A tyrosine juts from a helix of our target, the translation initiation inhibitor, and a 69-residue minibinder starts out with its second helix laid against that ring and its first helix alongside.

Target sequence: MVRHHVNLQAVNTTKSPSPVGPYNQAIIAGDWMYCSGQISLDPMNGHMIGNNDIEKETYQVLTNLQGVLSSAGVTTNQVVRTTVFLVDLKDFAKVNTIYGKFFGDGVYPARACIEVTALPKGARIEIDCIAFLK

Starting binder: MSLRERLVRLAEQFSGMTLSQIEDFAKHTLGDAMGVNVLEVRIEGDRIVFLLRVEETGEEIEVTVRDQR

A model of the two together, with the target as the first chain:
Amino acid sequence: MVRHHVNLQAVNTTKSPSPVGPYNQAIIAGDWMYCSGQISLDPMNGHMIGNNDIEKETYQVLTNLQGVLSSAGVTTNQVVRTTVFLVDLKDFAKVNTIYGKFFGDGVYPARACIEVTALPKGARIEIDCIAFLK
Amino acid sequence: MSLRERLVRLAEQFSGMTLSQIEDFAKHTLGDAMGVNVLEVRIEGDRIVFLLRVEETGEEIEVTVRDQR
């Protein structure tokens, strides 16, 4: 039997909330960076920011993702995929406005957006992403 | 963590982004946590200046961080 060695590099930064379970903020595998989903936790104290205000939560979620990306020297133009989880799809237009400001004028990532029954800690939004490092 | 430290981190995280993006995200992420309102963000030389109003007292203060954009 041939064993394949998997070289995984964990990303750990204080610029994003510490993991609250068995996961890393991101994993780098080859040329790809896989970022964990973020909710609106304050990276400094671990409390939710903007409870039940979808716009405030979205700003914090994207700030947390930027903390992970920037710690690895990765820009938003290198993000190829996002997934947006919402507890209420009626919020999508408000989320889109802030999301668009975050990614700016570059090529937007591929995206799915879905409605879920619940998110951790009563969050209204969670976003994850994948980035290409080269 | 102090307000200055949070502003430094925000500026570093957003170093590849525009001043408008920094201002927008600062206004929406720092207020509730730190008890301040971000009134204005501007460039002075090699520094980013945040003009803030303390919610409890109404005092206006300026906090300056290095512009690492």
């Amino acid at each position: 039997m041939v064993r394949h060695h998997v070289n995984l590099q964990a990303v750990n930064t204080t610029k994003s909330p510490s993991p609250v379970g068995p996961y890393n903020q991101a994993i780098i595998a080859g040329d790809w960076m896989y970022c964990s989903g973020q909710i609106s936790l304050d990276p400094m104290n671990g409390h939710m920011i903007g409870n039940n205000d979808i716009e405030k939560e979205t700003y914090q979620v994207l700030t947390n993702l930027q903390g992970v990306l920037s710690s690895a020297g990765v820009t938003t133009n290198q993000v190829v995929r996002t997934t947006v989880f919402l507890v209420d799809l009626k919020d999508f237009a408000k989320v889109n406005t802030i999301y668009g400001k975050f990614f700016g004028d570059g090529v937007y990532p591929a995206r799915a957006c879905i409605e879920v029954t619940a998110l951790p800690k009563g969050a209204r939004i969670e976003i994850d992403c994948i980035a290409f490092l080269k | 963590m102090s307000l200055r430290e949070r502003l430094v981190r925000l500026a570093e995280q957003f170093s590849g982004m525009t001043l408008s993006q920094i201002e927008d995200f600062a206004k929406h992420t720092l207020g509730d946590a730190m008890g301040v309102n971000v009134l204005e963000v501007r460039i002075e030389g090699d520094r980013i200046v945040f003009l803030l109003r303390v919610e409890e007292t109404g005092e206006e203060i300026e906090v300056t961080v290095r512009d690492q954009r």

Every structure and binding change here is a computational prediction, not a laboratory measurement. Each design alters the working design, the best binder so far, and its substitutions carry forward only if it does better.

With p.Met17Phe, predicted binding is improved. Methionine in the binder's loop between the helices rests on target Thr76 and Phe102, and phenylalanine also reaches target Gln66, probably covering the patch more fully. This becomes the working design.

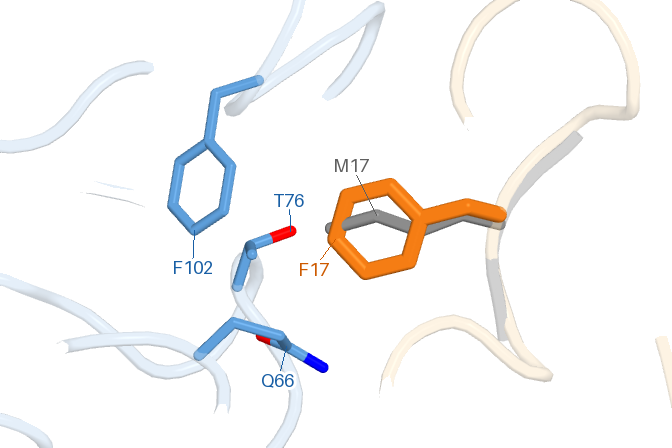
Close-up of p.Met17Phe, with the old side chain gray, the new one orange, and target Gln66, Thr76 and Phe102 blue. In every panel, a dashed line is a polar contact in that particular model; the text follows the consensus of the predictions, so the two can differ.

The pair p.Phe17Ile/p.Gln21Met comes out far behind in the prediction. Isoleucine leaves target Thr76 and Phe102 and only grazes Gln66. Methionine leans on target Lys101 and Phe102 but cannot replace glutamine's hydrogen bond to the Lys101 backbone. Either loss could be responsible.

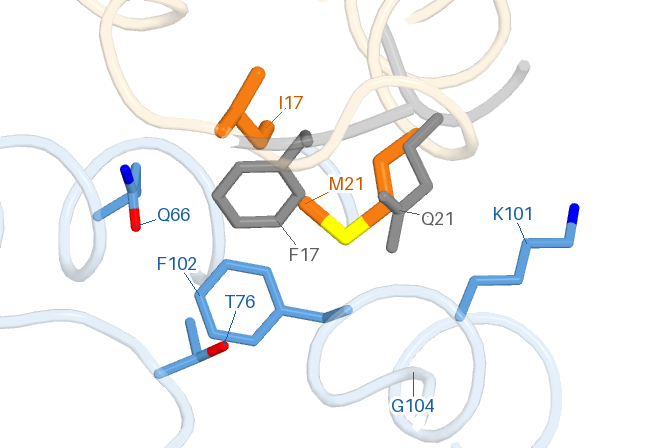
p.Phe17Ile/p.Gln21Met near target Gln66, Thr76, Lys101 and Phe102.

A design carrying p.Asp24Gln is predicted to bind much more weakly. On the second helix, aspartate hydrogen-bonds to target Tyr59 and forms a salt bridge with Lys101. Neutral glutamine merely lies against the lysine, which suggests that the negative charge matters.

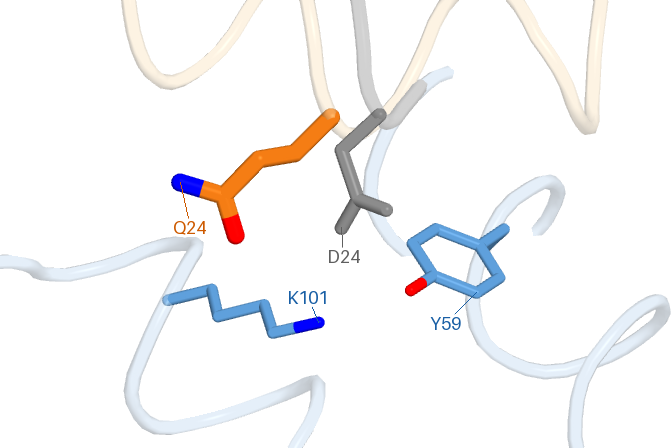
p.Asp24Gln beside target Tyr59 and Lys101.

Next, p.Phe17Met/p.Ser20Lys/p.Thr29Val scores below the working design. Methionine gives up target Thr76, while valine keeps Tyr59 and trades Gln60 for Thr63. Binder position 20 has no lasting contact before or after, and the cost cannot be assigned to any one substitution.

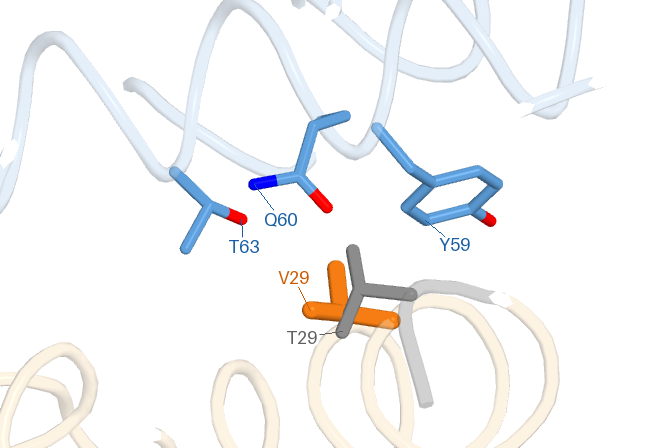
p.Thr29Val with target Tyr59, Gln60 and Thr63.

Predicted binding is sharply reduced by p.Phe25Gly. The phenylalanine sits among target Tyr59, Leu62 and Phe102, and without it the binder cannot be placed reliably. Glycine probably both empties this hydrophobic patch and loosens the second helix.

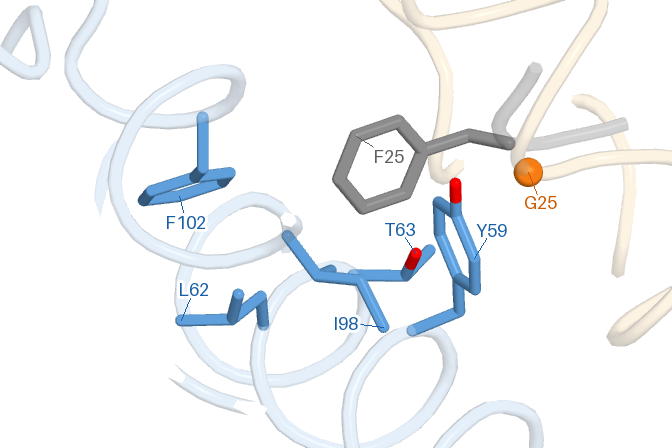
p.Phe25Gly amid target Tyr59, Leu62, Ile98 and Phe102.

The combination p.Leu10Val/p.Asp24Glu/p.Thr29Val is predicted to bind worse. Glutamate preserves the bonds to target Tyr59 and Lys101, and the valines at binder positions 10 and 29 pick up target Met44 and Thr63, respectively. However, binder Arg6 loses its salt bridge to target Asp42, and binder Arg9 its bond to the target Thr14 backbone. The first helix may be sitting differently.

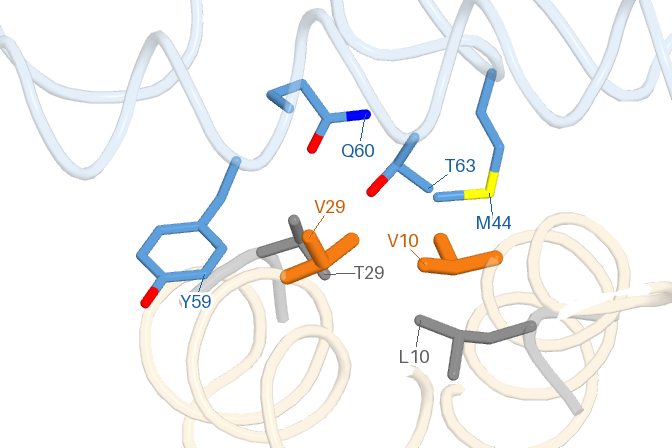
p.Leu10Val/p.Thr29Val with target Met44, Tyr59, Gln60 and Thr63.

On its own, p.Arg6Lys comes out behind in the prediction. Arginine on the first helix pairs with target Asp42 and lies along Met44, whereas lysine hardly reaches either. The charge is the same, so arginine's length and broad, flat tip seem to count.

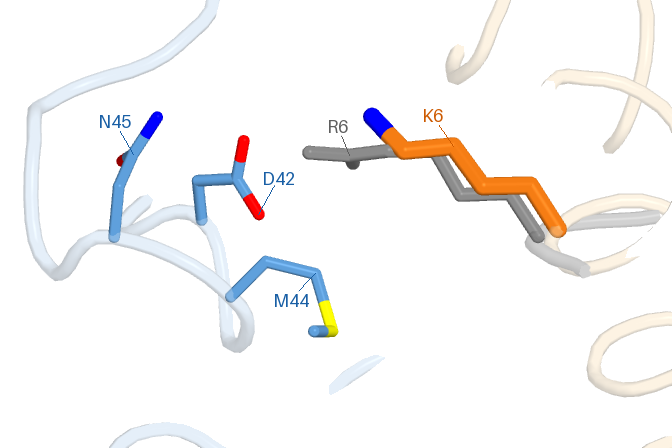
p.Arg6Lys near target Asp42, Met44 and Asn45.

With p.Phe17Trp/p.Asp32Met, the binder scores far below the working design. Tryptophan holds on to target Gln66 and Phe102 but not Thr76. Methionine touches target Ile49 and Lys56 at the price of aspartate's salt bridge to that lysine. An oversized ring, the missing charge or both could explain the drop.

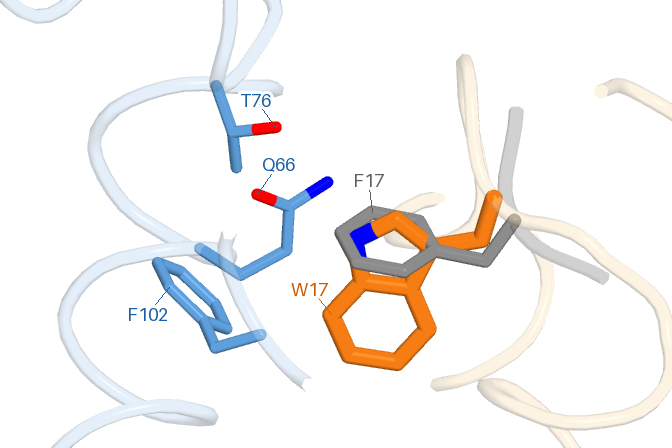
p.Phe17Trp against target Gln66, Thr76 and Phe102.

The design with p.Leu3Glu/p.Arg66Glu is predicted to bind far worse. Neither original residue, one on the first helix and one on a strand, has a consistent target contact, yet no dependable bound structure emerges. Contacts don't explain this, though the added negative charge might disturb the binder's fold or its attraction to the target.

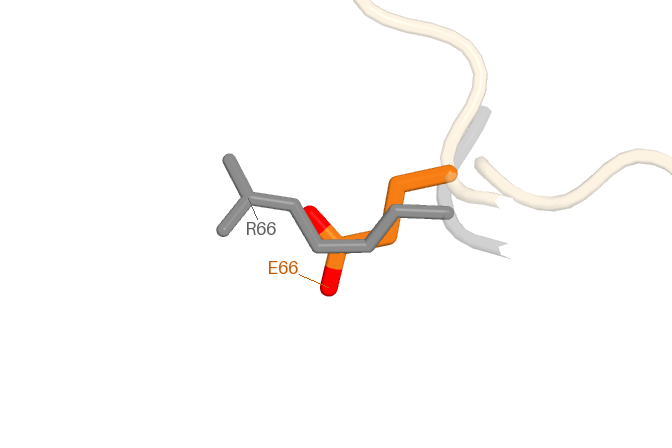
p.Arg66Glu laid onto the earlier design's pose, with no target residue close enough to draw.

After p.Met1Arg, predicted binding is essentially unchanged. The binder's first residue lets go of target Met44 while binder Glu5 takes up contact there, so the terminal methionine looks dispensable. The substitution is not kept.

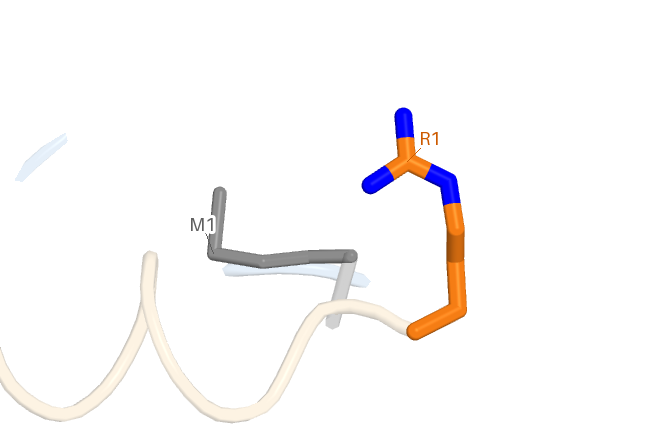
p.Met1Arg, with the old binder laid onto the new pose and no target residue in range.

The triple substitution p.Phe17Met/p.Asp24Glu/p.Ala33Val comes out ahead in the prediction. Where alanine only brushed target Asp42, valine finds a hydrophobic partner in Ile49. Glutamate retains the bonds to target Tyr59 and Lys101 and lays its longer chain against the lysine, and binder Leu10 settles onto target Pro43 and Met44. These gains may outweigh methionine's loss of target Thr76, though none is tested alone. All three substitutions enter the working design.

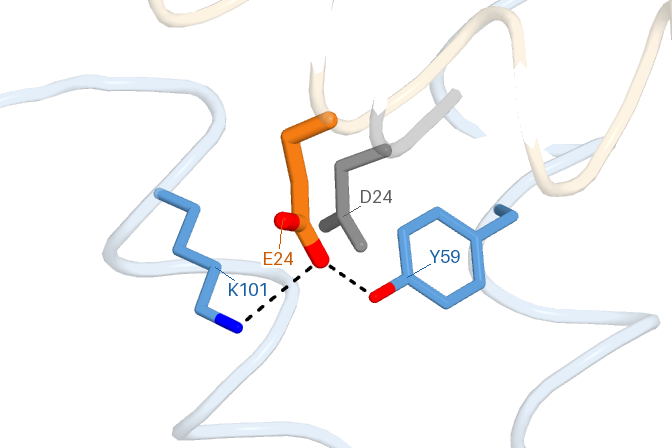
p.Asp24Glu with target Tyr59 and Lys101.

Introducing p.Phe14Ile greatly reduces predicted binding. The first-helix phenylalanine presses on target Thr63, while isoleucine only skims Thr63 and Gln66. A shorter, branched side chain apparently cannot span the gap.

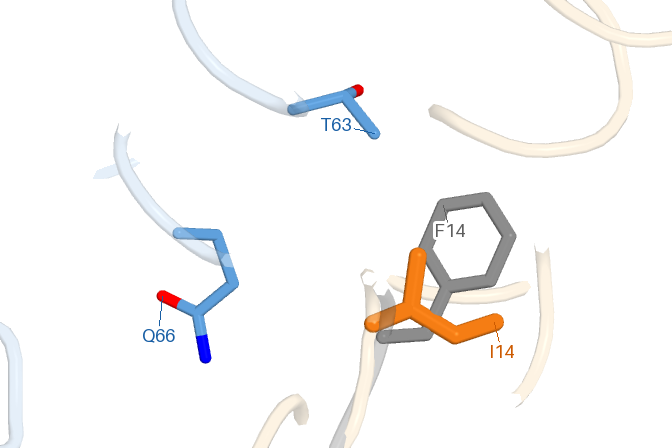
p.Phe14Ile facing target Thr63 and Gln66.

With p.Lys27Pro, the binder is predicted to bind more tightly. Neither residue steadily touches the target, and proline usually disrupts helices. Binder Ser15 gains a backbone hydrogen bond to target Ser70, perhaps through a small shift in shape, but the contacts offer no clear explanation. The proline stays.

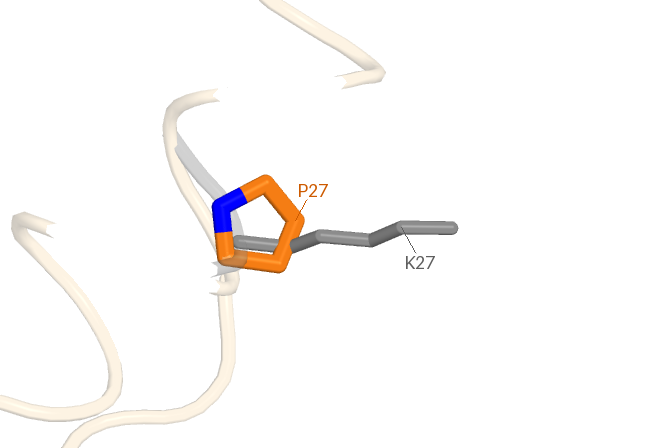
p.Lys27Pro, with no target residue near enough to show.

The pair p.Thr29Val/p.Gly31Lys scores above that working design. Valine keeps target Tyr59 and exchanges Gln60 for Thr63, and binder Asp32 now nestles against target Lys56. The new lysine has no stable partner but may support the helix better than glycine. Both substitutions are kept, although valine also appeared in two designs that fell behind and cannot be credited alone.

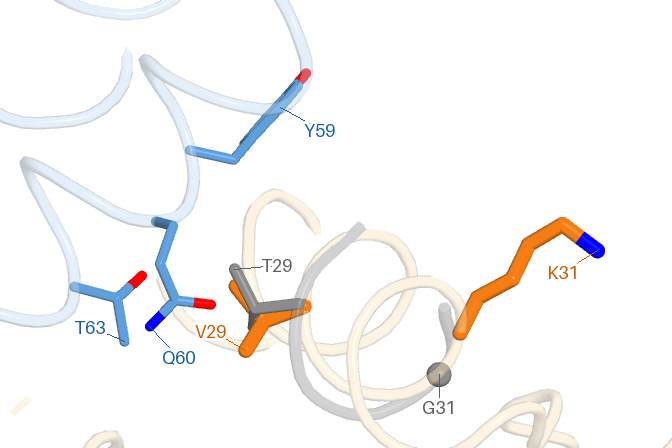
p.Thr29Val/p.Gly31Lys near target Tyr59, Gln60 and Thr63.

The prediction for p.Gln21Lys is about level with the working design. Lysine maintains glutamine's hydrogen bonds to target Thr76 and the Phe102 backbone and adds a salt bridge to Asp105. Binder Thr18 loses its own bond to that aspartate, so the changes may cancel. Glutamine remains.

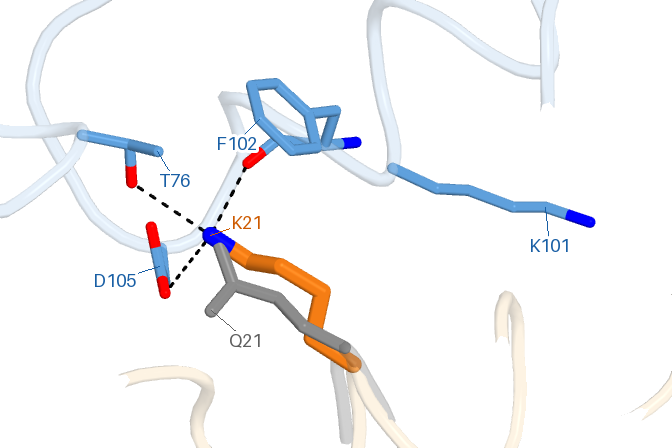
p.Gln21Lys among target Thr76, Lys101, Phe102 and Asp105.

With p.Ser15Thr, predicted binding stays about the same. Both loop residues bond to target Gln66 through their backbone. Threonine adds a hydrogen bond to target Lys15, which may be worth little in competition with water. Serine is retained.

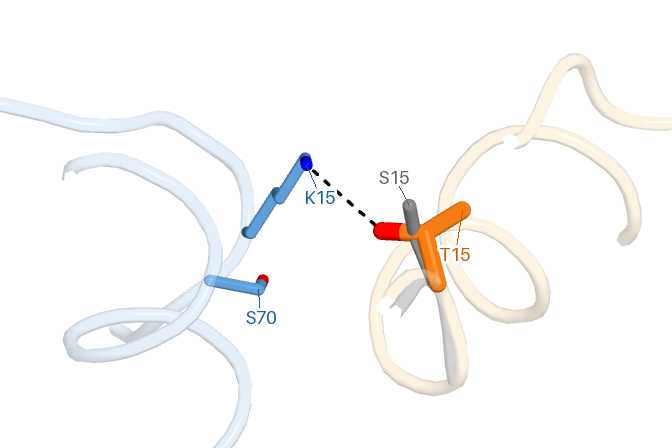
p.Ser15Thr beside target Lys15 and Ser70.

A binder bearing p.Val33Tyr is predicted to bind more weakly. Tyrosine keeps valine's contact with target Ile49 and adds hydrogen bonds to Asp42 and Asn45, so the contacts alone don't account for the result. Fitting a large ring and stripping water from polar groups may cost more than those bonds return.

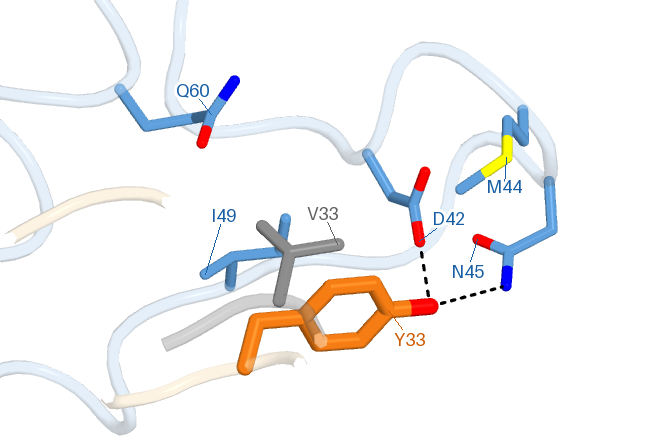
p.Val33Tyr with target Asp42, Asn45 and Ile49.

The combination p.Gln13Glu/p.Thr18His/p.Val29Leu falls far behind in the prediction, with no reliable placement on the target. Binder Gln13 had hydrogen-bonded to target Gln60, Asn64 and the Lys15 backbone, and glutamate's charged side chain cannot donate such bonds. Threonine's bond to target Asp105 and valine's fit against Tyr59 and Thr63 are also at stake, so the cause remains uncertain.

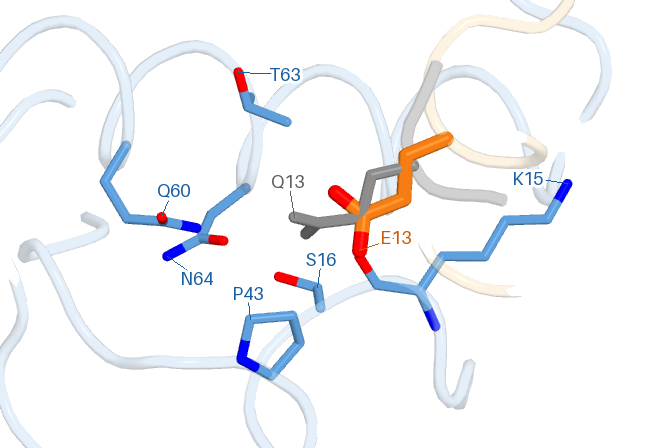
p.Gln13Glu surrounded by target Lys15, Pro43, Gln60, Thr63 and Asn64.

The best design overall carries p.Asp24Glu/p.Lys27Pro/p.Thr29Val/p.Gly31Lys/p.Ala33Val, with position 17 back at its original methionine. It is predicted to bind far better than the starting binder, and its interface is modelled with confidence.

Final binder: MSLRERLVRLAEQFSGMTLSQIEEFAPHVLKDVMGVNVLEVRIEGDRIVFLLRVEETGEEIEVTVRDQR

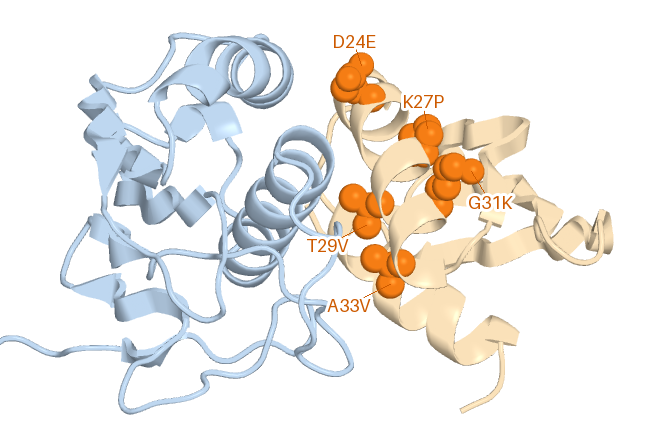
The final complex, with the target pale blue, the binder pale orange and side chains that differ from the start as orange spheres.

Against this target, the predictions favor an aromatic center: binder Phe25 in the patch formed by target Tyr59, Leu62, Ile98 and Phe102, and binder Phe14 on target Thr63. Around it, they favor an acid at binder position 24 for target Tyr59 and Lys101, arginine over lysine at 6 near target Met44, and compact, hydrophobic valine over tyrosine at 33 for target Ile49. Less directly, combined substitutions support glutamine at 13 for its hydrogen bonds and an acid at 32 for target Lys56. Positions off the interface can matter too, as binder Pro27 shows.

The predictions argue against removing either central ring, neutralizing position 24, or putting acids at binder positions 3 and 66 together. Extra polar contacts at the rim, whether from binder position 15, 21 or 33, bring no predicted gain.